The target is an ASCH domain-containing protein from the Parcubacteria group.

Target sequence: MKTLKFKDFKARWILEGVKTATMRLFDDKDLKDGDELELVNSDSGEAFSKAVITEVVYKKLGEIDDIDLDGHEKWDSKDEMLQSLKKYYGDKVNLDTMVKVVKFKLINEQD

Starting antibody Fv, numbered sequentially along each chain: VH: QVQLVQSGAEVKKPGASVKVSCKAFGYNLPEVGVHWVRQAPGQGLEWVGWIFPLGRNKNYAQKFQGRVTMTRDTSISTAYMELSRLRSDDTAVYYCARPDKPRFHQQIWGQGTMVTVSS VL: DIQMTQSPSSVSASVGDRVTIACRASESLSESLNWYQQRPGKAPQLLIYAASDRASGVPSRFSGSGSGTDFTLTINSLQPEDFATYYCQQVGLLGVTFGGGTKLEIK

The two are predicted to dock like this:
């Protein structure tokens, strides 16, 4: 089972039901439609949910649109998006950087 | 636009229960979690609990465990918070709140429900 | 439970001033700390999330910083509409805690 890690506040958005997509840069994981995921809180190290991938979009960052970002948190501008991603991934990020948008749906769990 | 509309003010005696409703307009309440927060007159904000659509559905602040129940009626897009064994220090404005769907960090708040507990 | 200690409890300042509000957690937090503004008679509004990220529509004069146990909210050029009470909030897996609030009064 493949894993995706999320900072605490993003894991919370996932549990709250508003976040159903994540953007990954420089990621070698072979993520495909139908893959089962374990979602892990990167701050605690604990798994918080399971999910299934519903779509993977792979484009240049500058070509990402609102449809591609459905279920992802929005920035007010492409500049803000770029600065946010540079903060996380470093200054090598630019509008020609390939990005993977992974859309997912939580799956029901028993305790 | 999404709006949260809460039930009207309540006056209760100690020992009674109150059930506050929070109706969502705009998009389907069952897809998004709801938080409950209260504020006693002249005091700060206090979290009561949340009810989420998946995973662990509910969690309550420790001081309310055993006295609060949060539920949802998806057919009318309404969330509820019921607080039992009321005491005078439960007098507060009770708010429901939820994240805004396209901007997750933003919060949509209900108008508040004043609950007064007096003898 | 995580305790959140907020200081000062109140501050008076003039339009154009720089105001700094502090919030200390009883335990080290990740970046899961928020700041809220509450105007008199209104529901609270989110200003800052994830310690330093401005919520949509929040003016750039508001900034958040900090990590671990120590966090700050700064207003760089106080405006008349900033008269309000400010709350920090930690958000964890087990629950949420607010700070005691800071009432900002404009002279």
């Amino acid at each position: 089972m493949k894993t995706l890690k999320f900072k605490d506040f993003k894991a919370r958005w996932i549990l709250e039901g508003v976040k159903t997509a994540t953007m990954r840069l420089f990621d070698d994981k072979d993520l495909k439609d139908g893959d089962e995921l374990e979602l892990v809180n990167s701050d605690s190290g604990e798994a918080f949910s399971k999910a299934v991938i519903t779509e993977v979009v792979y484009k240049k960052l500058g070509e990402i649109d609102d449809i591609d970002l459905d279920g992802h948190e929005k920035w007010d501008s492409k500049d803000e998006m770029l600065q946010s991603l540079k903060k996380y991934y470093g200054d090598k990020v630019n509008l020609d950087t390939m990005v993977k948008v992974v859309k997912f749906k939580l799956i029901n769990e028993q305790d | 636009q999404v709006q949260l509309v809460q039930s009207g003010a309540e006056v209760k005696k100690p020992g009674a229960s109150v059930k506050v409703s929070c109706k969502a307009f705009g998009y389907n309440l069952p897809e998004v979690g709801v938080h409950w927060v209260r504020q006693a007159p002249g005091q700060g904000l206090e979290w009561v609990g949340w009810i989420f659509p998946l995973g662990r559905n509910k969690n309550y602040a420790q001081k309310f465990q055993g006295r609060v129940t949060m539920t949802r009626d998806t057919s009318i897009s309404t969330a509820y918070m019921e607080l039992s064994r009321l005491r005078s220090d439960d007098t507060a404005v009770y708010y429901c709140a939820r994240p805004d769907k396209p901007r997750f960090h933003q919060q949509i708040w209900g108008q508040g429900t004043m609950v007064t507990v007096s003898s | 439970d995580i305790q959140m200690t907020q200081s000062p409890s109140s501050v008076s300042a003039s339009v154009g001033d720089r105001v700094t509000i502090a919030c200390r957690a009883s335990e080290s937090l990740s970046e899961s700390l928020n700041w809220y503004q509450q105007r008199p008679g209104k529901a609270p509004q989110l200003l800052i999330y994830a310690a330093s990220d401005r919520a949509s529509g929040v003016p750039s004069r508001f900034s958040g910083s900090g990590s671990g146990t120590d966090f700050t909210l700064t207003i760089n050029s106080l405006q008349p509409e900033d008269f309000a009470t400010y709350y920090c909030q930690q958000v964890g897996l087990l629950g949420v805690t607010f700070g005691g609030g800071t009432k900002l009064e404009i002279k």

Every structure and binding effect here is predicted by computation, and none is measured in a laboratory.

We begin with heavy Val32 to Gln, heavy Gly33 to Asp, light Ser30 to Tyr and light Leu93 to Asn, which together are predicted to weaken binding. Neither the starting antibody nor the variant can be placed reliably on the target, so contacts offer no explanation. The starting design remains our best so far, the incumbent.

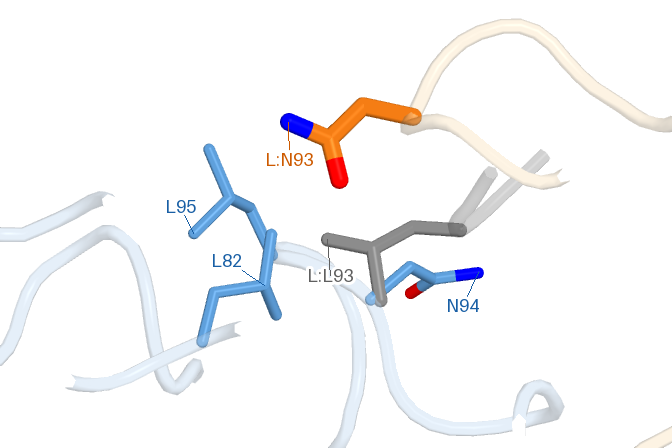
Light Leu93 to Asn with target Leu82, Asn94 and Leu95, the old binder overlaid on the new pose, with the old side chain gray, the new one orange and target residues blue. Each close-up shows one of several predicted models, with close polar atoms joined by dashes; the text counts only contacts that most of the models share.

Step two pairs heavy Gly33 to Asp with light Asp53 to Glu, and the prediction is weaker binding. Both variants so far put an acid in place of this flexible CDR-H1 glycine, but the pose is still uncertain and that mutation never comes alone. We keep the incumbent.

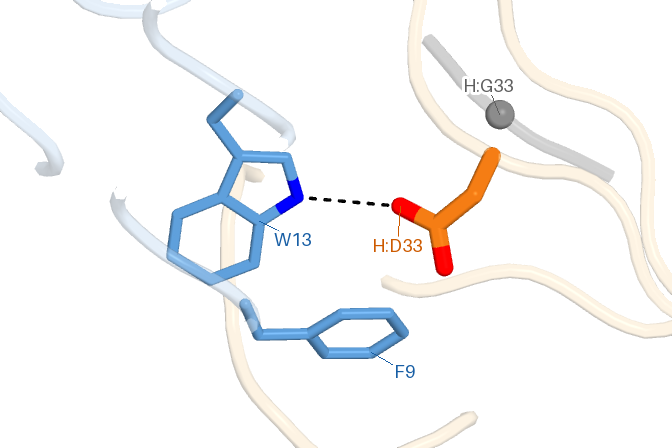
Heavy Gly33 to Asp with target Phe9 and Trp13, the old binder overlaid on the new pose.

In CDR-H3, heavy Pro99 to Leu with heavy His105 to Glu is predicted to weaken binding. The pair removes a backbone constraint and adds a negative charge. Without a trustworthy pose we cannot say which matters, and neither is kept.

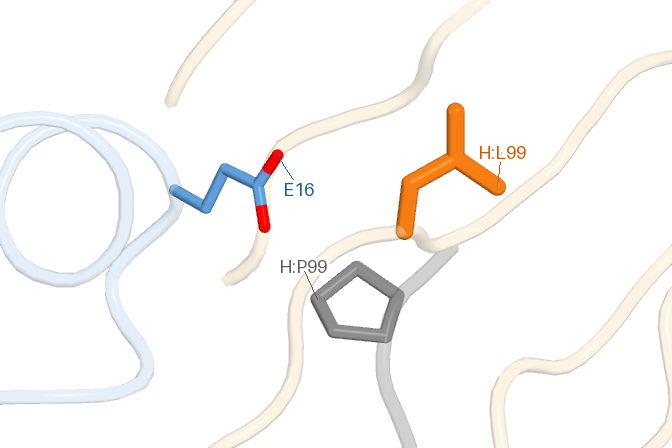
Heavy Pro99 to Leu with target Glu16, the old binder overlaid on the new pose.

Step four is heavy His105 to Gln alone, and it is predicted to strengthen binding. We now have a pose we can read: the glutamine rests against target Trp13 and Glu73 and hydrogen-bonds to the backbone of target Lys74. A flexible, neutral amide may reach that backbone more easily than a histidine ring. This becomes the incumbent.

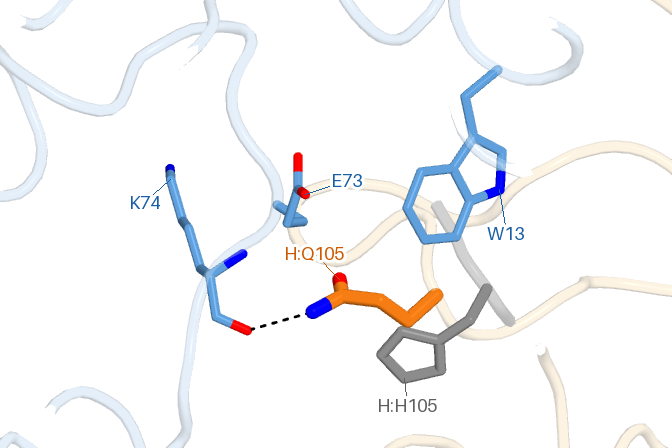
Heavy His105 to Gln with target Trp13, Glu73 and Lys74.

Next, heavy Phe104 to Lys and light Ser32 to Val are predicted to weaken binding greatly. In the incumbent, the phenylalanine lies against target Trp13, Val18, Lys19, His72 and Glu73, while the serine hydrogen-bonds to target Asp8 and the backbone of target Phe9. The variant has no dependable pose and is dropped. Lysine may suit that partly hydrophobic patch poorly, and valine lacks serine's hydroxyl, so either could be responsible.

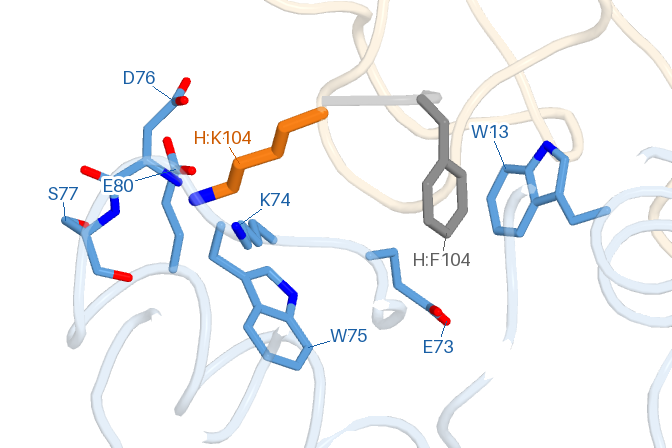
Heavy Phe104 to Lys with target Trp13, Glu73, Lys74 and nearby residues, the variant overlaid on the earlier pose.

With heavy Pro99 to Tyr and light Ala50 to Lys, binding is predicted to weaken. Light position 50 touches target Phe9 either way. The tyrosine, however, trades proline's contact with target Val18 for Trp13 and Glu16, and heavy Gln105 loses its packing against target Trp13 and Glu73. Perhaps the large ring displaces the rest of the loop. The incumbent stands.

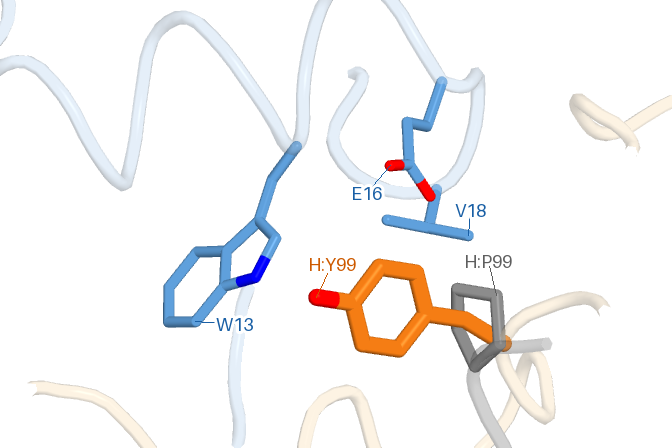
Heavy Pro99 to Tyr with target Trp13, Glu16 and Val18.

Step seven, heavy Val32 to Tyr, is predicted to weaken binding. This CDR-H1 valine makes a hydrophobic contact with target Val18, and with tyrosine the antibody's placement becomes uncertain. That leaves no new contacts to explain the result, and valine stays.

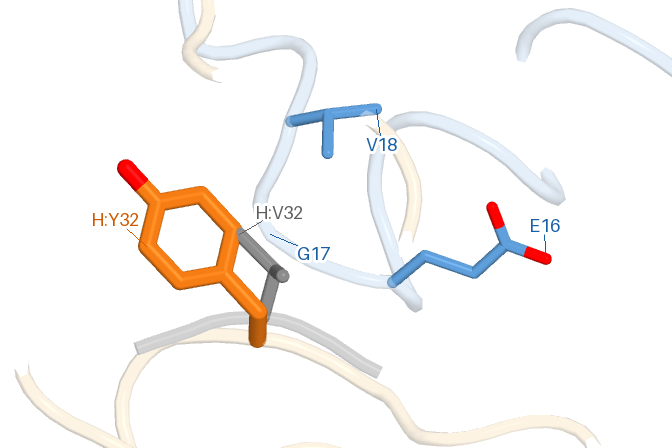
Heavy Val32 to Tyr with target Glu16, Gly17 and Val18.

Now take heavy Phe52 to Ser with light Leu94 to Tyr, a pair predicted to strengthen binding. The CDR-H2 phenylalanine leans on target Leu15 and Glu16, whereas serine only grazes target Glu109. In CDR-L3, the leucine has no consistent partner, and tyrosine brushes target Arg12, Phe48 and Gln110.

The benefit may come from shifts elsewhere. Heavy Asn57 gains a hydrogen bond to the backbone of target Gln110, the backbone of light Leu93 gains one to target Arg12, and heavy Lys101 meets target Val18, although heavy Arg103 loses its bond to the backbone of target Trp75. We carry both mutations forward.

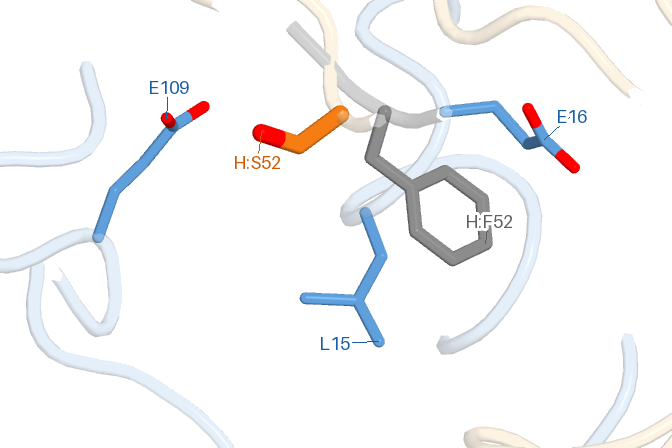
Heavy Phe52 to Ser with target Leu15, Glu16 and Glu109.

Step nine combines heavy His35 to Asn and heavy Phe104 to Pro, and predicted binding strengthens. Heavy position 35 switches its hydrogen bond from target Glu16 to Arg12. Proline covers less surface than phenylalanine but retains target Trp13, Val18 and Glu73. Nearby, heavy Pro102 now packs against target Lys74, and their backbones hydrogen-bond.

Proline may hold the loop in a shape suited to that pairing, though we cannot separate the two mutations. The gain comes despite heavy Arg103 approaching the like charge of target Lys74 and heavy Asn57 losing its hydrogen bond. Both mutations join the incumbent.

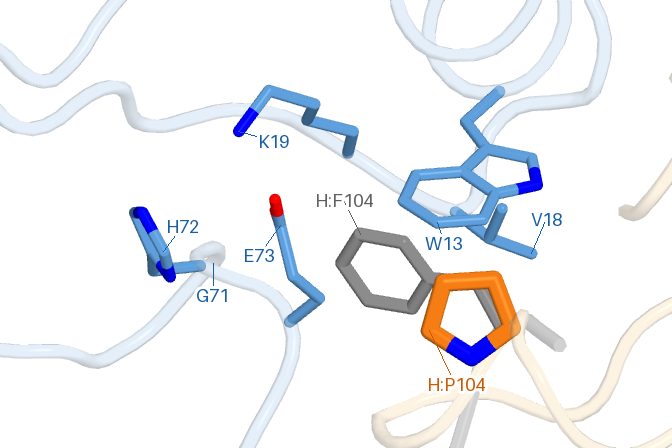
Heavy Phe104 to Pro with target Trp13, Val18, Lys19 and Gly71 through Glu73.

Then come heavy Leu54 to His, heavy Lys101 to Ser, heavy Pro104 to Leu and light Ala50 to Phe, predicted to weaken binding sharply. The histidine gains only a glancing contact with target Glu109, and the serine gives up lysine's contact with target Val18. Leucine still reaches target Trp13 and Val18 but leaves Glu73, while the phenylalanine meets target Lys7 and Tyr88 instead of Phe9.

Some contacts appear elsewhere, but heavy Pro102 lets go of target Lys74, and heavy Asn35 of target Arg12. This fits the idea that proline shapes the loop, although any of the four mutations could contribute. We keep none.

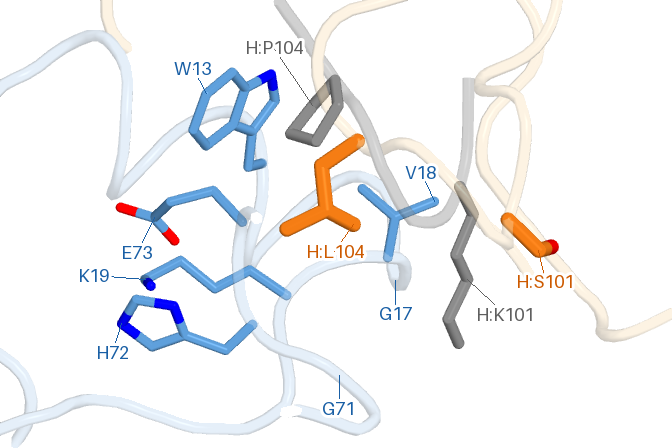
Heavy Pro104 to Leu and heavy Lys101 to Ser with target Trp13, Gly17 through Lys19 and Gly71 through Glu73.

Light Gly95 to Ala leaves predicted binding about the same. Either residue only skims target Arg12, so the added methyl seems to have little to do. Heavy Trp50 picks up target Leu15 without evident benefit, and the incumbent stays.

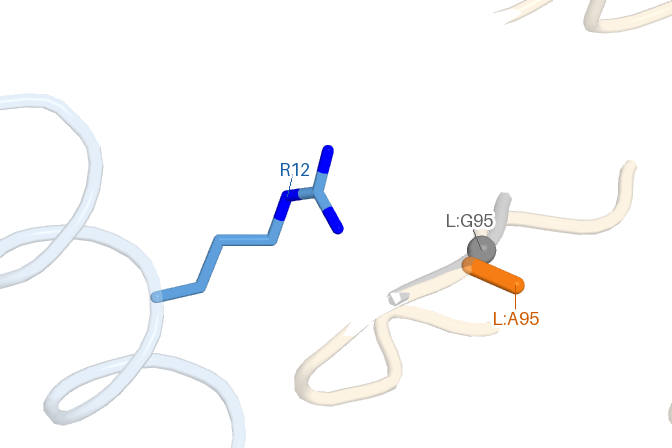
Light Gly95 to Ala with target Arg12.

Step twelve returns to heavy Val32 to Tyr, and predicted binding is essentially unchanged. Tyrosine keeps target Val18 and adds Gly17. Among other shifts, heavy Lys101 gains a salt bridge to target Asp70, while light Leu93 loses target Asn41. The same mutation is unfavorable in step seven, so its cost apparently depends on the surrounding design. We retain valine.

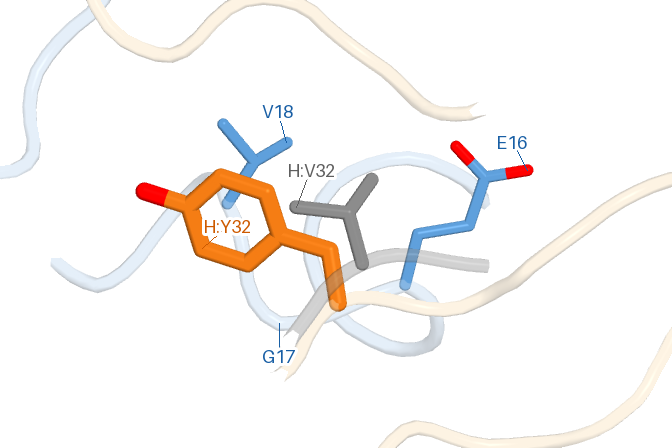
Heavy Val32 to Tyr with target Glu16, Gly17 and Val18.

For heavy Ser52 to Lys with heavy Gln105 to Asp, the prediction is much weaker binding. The serine by now touches target Asp111, whereas lysine only just reaches target Leu15. Aspartate loses glutamine's hydrogen bond to the backbone of target Lys74 and merely brushes target Trp13. Heavy Lys101 and Arg103 also come away from target Val18 and Lys74, respectively. Aspartate is shorter, lacks the amide donor and may be repelled by target Glu73, though the lysine could share the blame. Both are discarded.

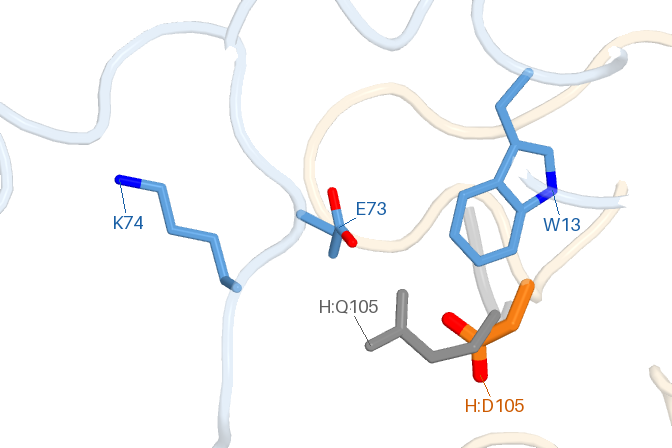
Heavy Gln105 to Asp with target Trp13, Glu73 and Lys74.

Heavy Asn57 to Ile makes little difference to predicted binding. Faint contacts with target Glu109 and Asp111 give way to packing against target Gln110, and light Glu31 meets target Lys7. The target's polar tail may offer little reward for a hydrophobic side chain. The incumbent holds.

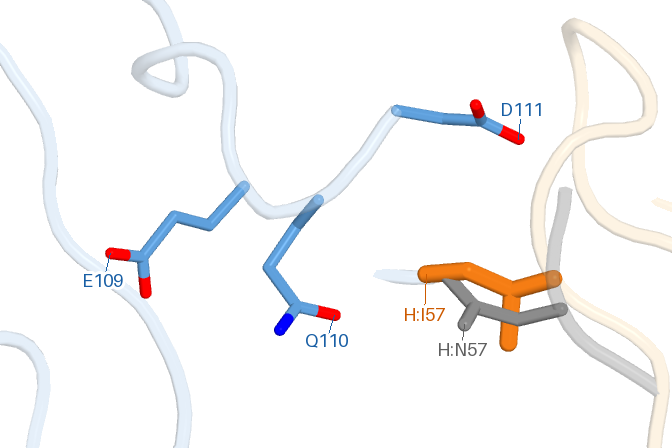
Heavy Asn57 to Ile with target Glu109, Gln110 and Asp111.

Step fifteen changes light Leu29 to Ile, light Val91 to Ser, light Gly95 to Thr and light Val96 to Tyr, and is predicted to strengthen binding. Light positions 29 and 95 lose their marginal contacts, and light position 91 exchanges packing against target Arg12 for a faint touch on target Asp8. Where light Val96 scarcely reaches target Arg12, tyrosine both packs against it and hydrogen-bonds to it. Light Leu93 closes against that arginine too.

Heavy Asn35 and the backbone of light Gly92 lose their bonds to target Arg12, and light Asp53 loses a salt bridge to target Lys87. Tyrosine's ring and hydroxyl suit arginine well and may outweigh those losses, but its effect is not isolated. All four mutations are kept.

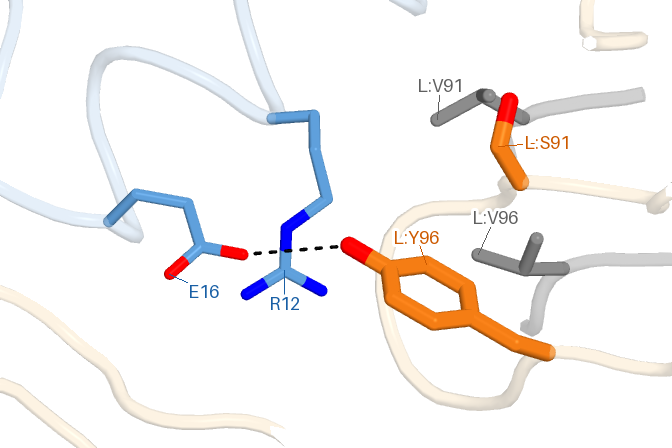
Light Val96 to Tyr and light Val91 to Ser with target Arg12 and Glu16.

This incumbent is the best design overall and is predicted to bind far more strongly than the start. It carries heavy Asn35, Ser52, Pro104 and Gln105, with light Ile29, Ser91, Tyr94, Thr95 and Tyr96.

Final sequence: VH: QVQLVQSGAEVKKPGASVKVSCKAFGYNLPEVGVNWVRQAPGQGLEWVGWISPLGRNKNYAQKFQGRVTMTRDTSISTAYMELSRLRSDDTAVYYCARPDKPRPQQQIWGQGTMVTVSS VL: DIQMTQSPSSVSASVGDRVTIACRASESISESLNWYQQRPGKAPQLLIYAASDRASGVPSRFSGSGSGTDFTLTINSLQPEDFATYYCQQSGLYTYTFGGGTKLEIK

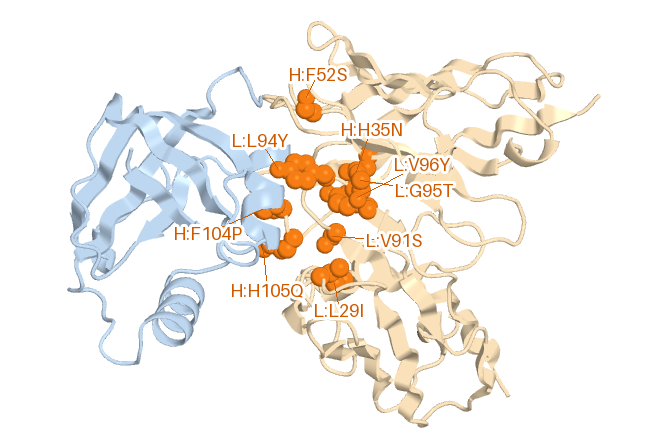
The whole final complex, with the target pale blue, the binder pale orange and side chains that differ from the start as orange spheres.

So what does this target want? The predictions favor compact, nonpolar residues around target Val18, supplied by heavy Val32, Pro99 and Pro104, and a CDR-H3 that pairs the backbone of heavy Pro102 with target Lys74. They favor neutral glutamine at heavy position 105, the only gain isolated to one mutation, although it is not among the final design's main contacts.

Along the target's helix, they favor hydrogen-bond donors for target Glu16, here heavy Asn35 and Trp50, and aromatic and aliphatic cover for target Arg12, here light Tyr96 and Leu93. Light Tyr49 and Ala50 provide nonpolar surface for target Phe9, and light Ser32 offers a hydroxyl to target Asp8. Salt bridges join light Glu31 to target Lys7 and heavy Arg103 to target Asp76.

The predictions disfavor acids at heavy positions 33 and 105, larger residues at heavy 99 and light 50, and lysine or leucine at heavy 104. Each of those warnings comes from combined mutations, so treat it as a caution whose individual cause remains unproven.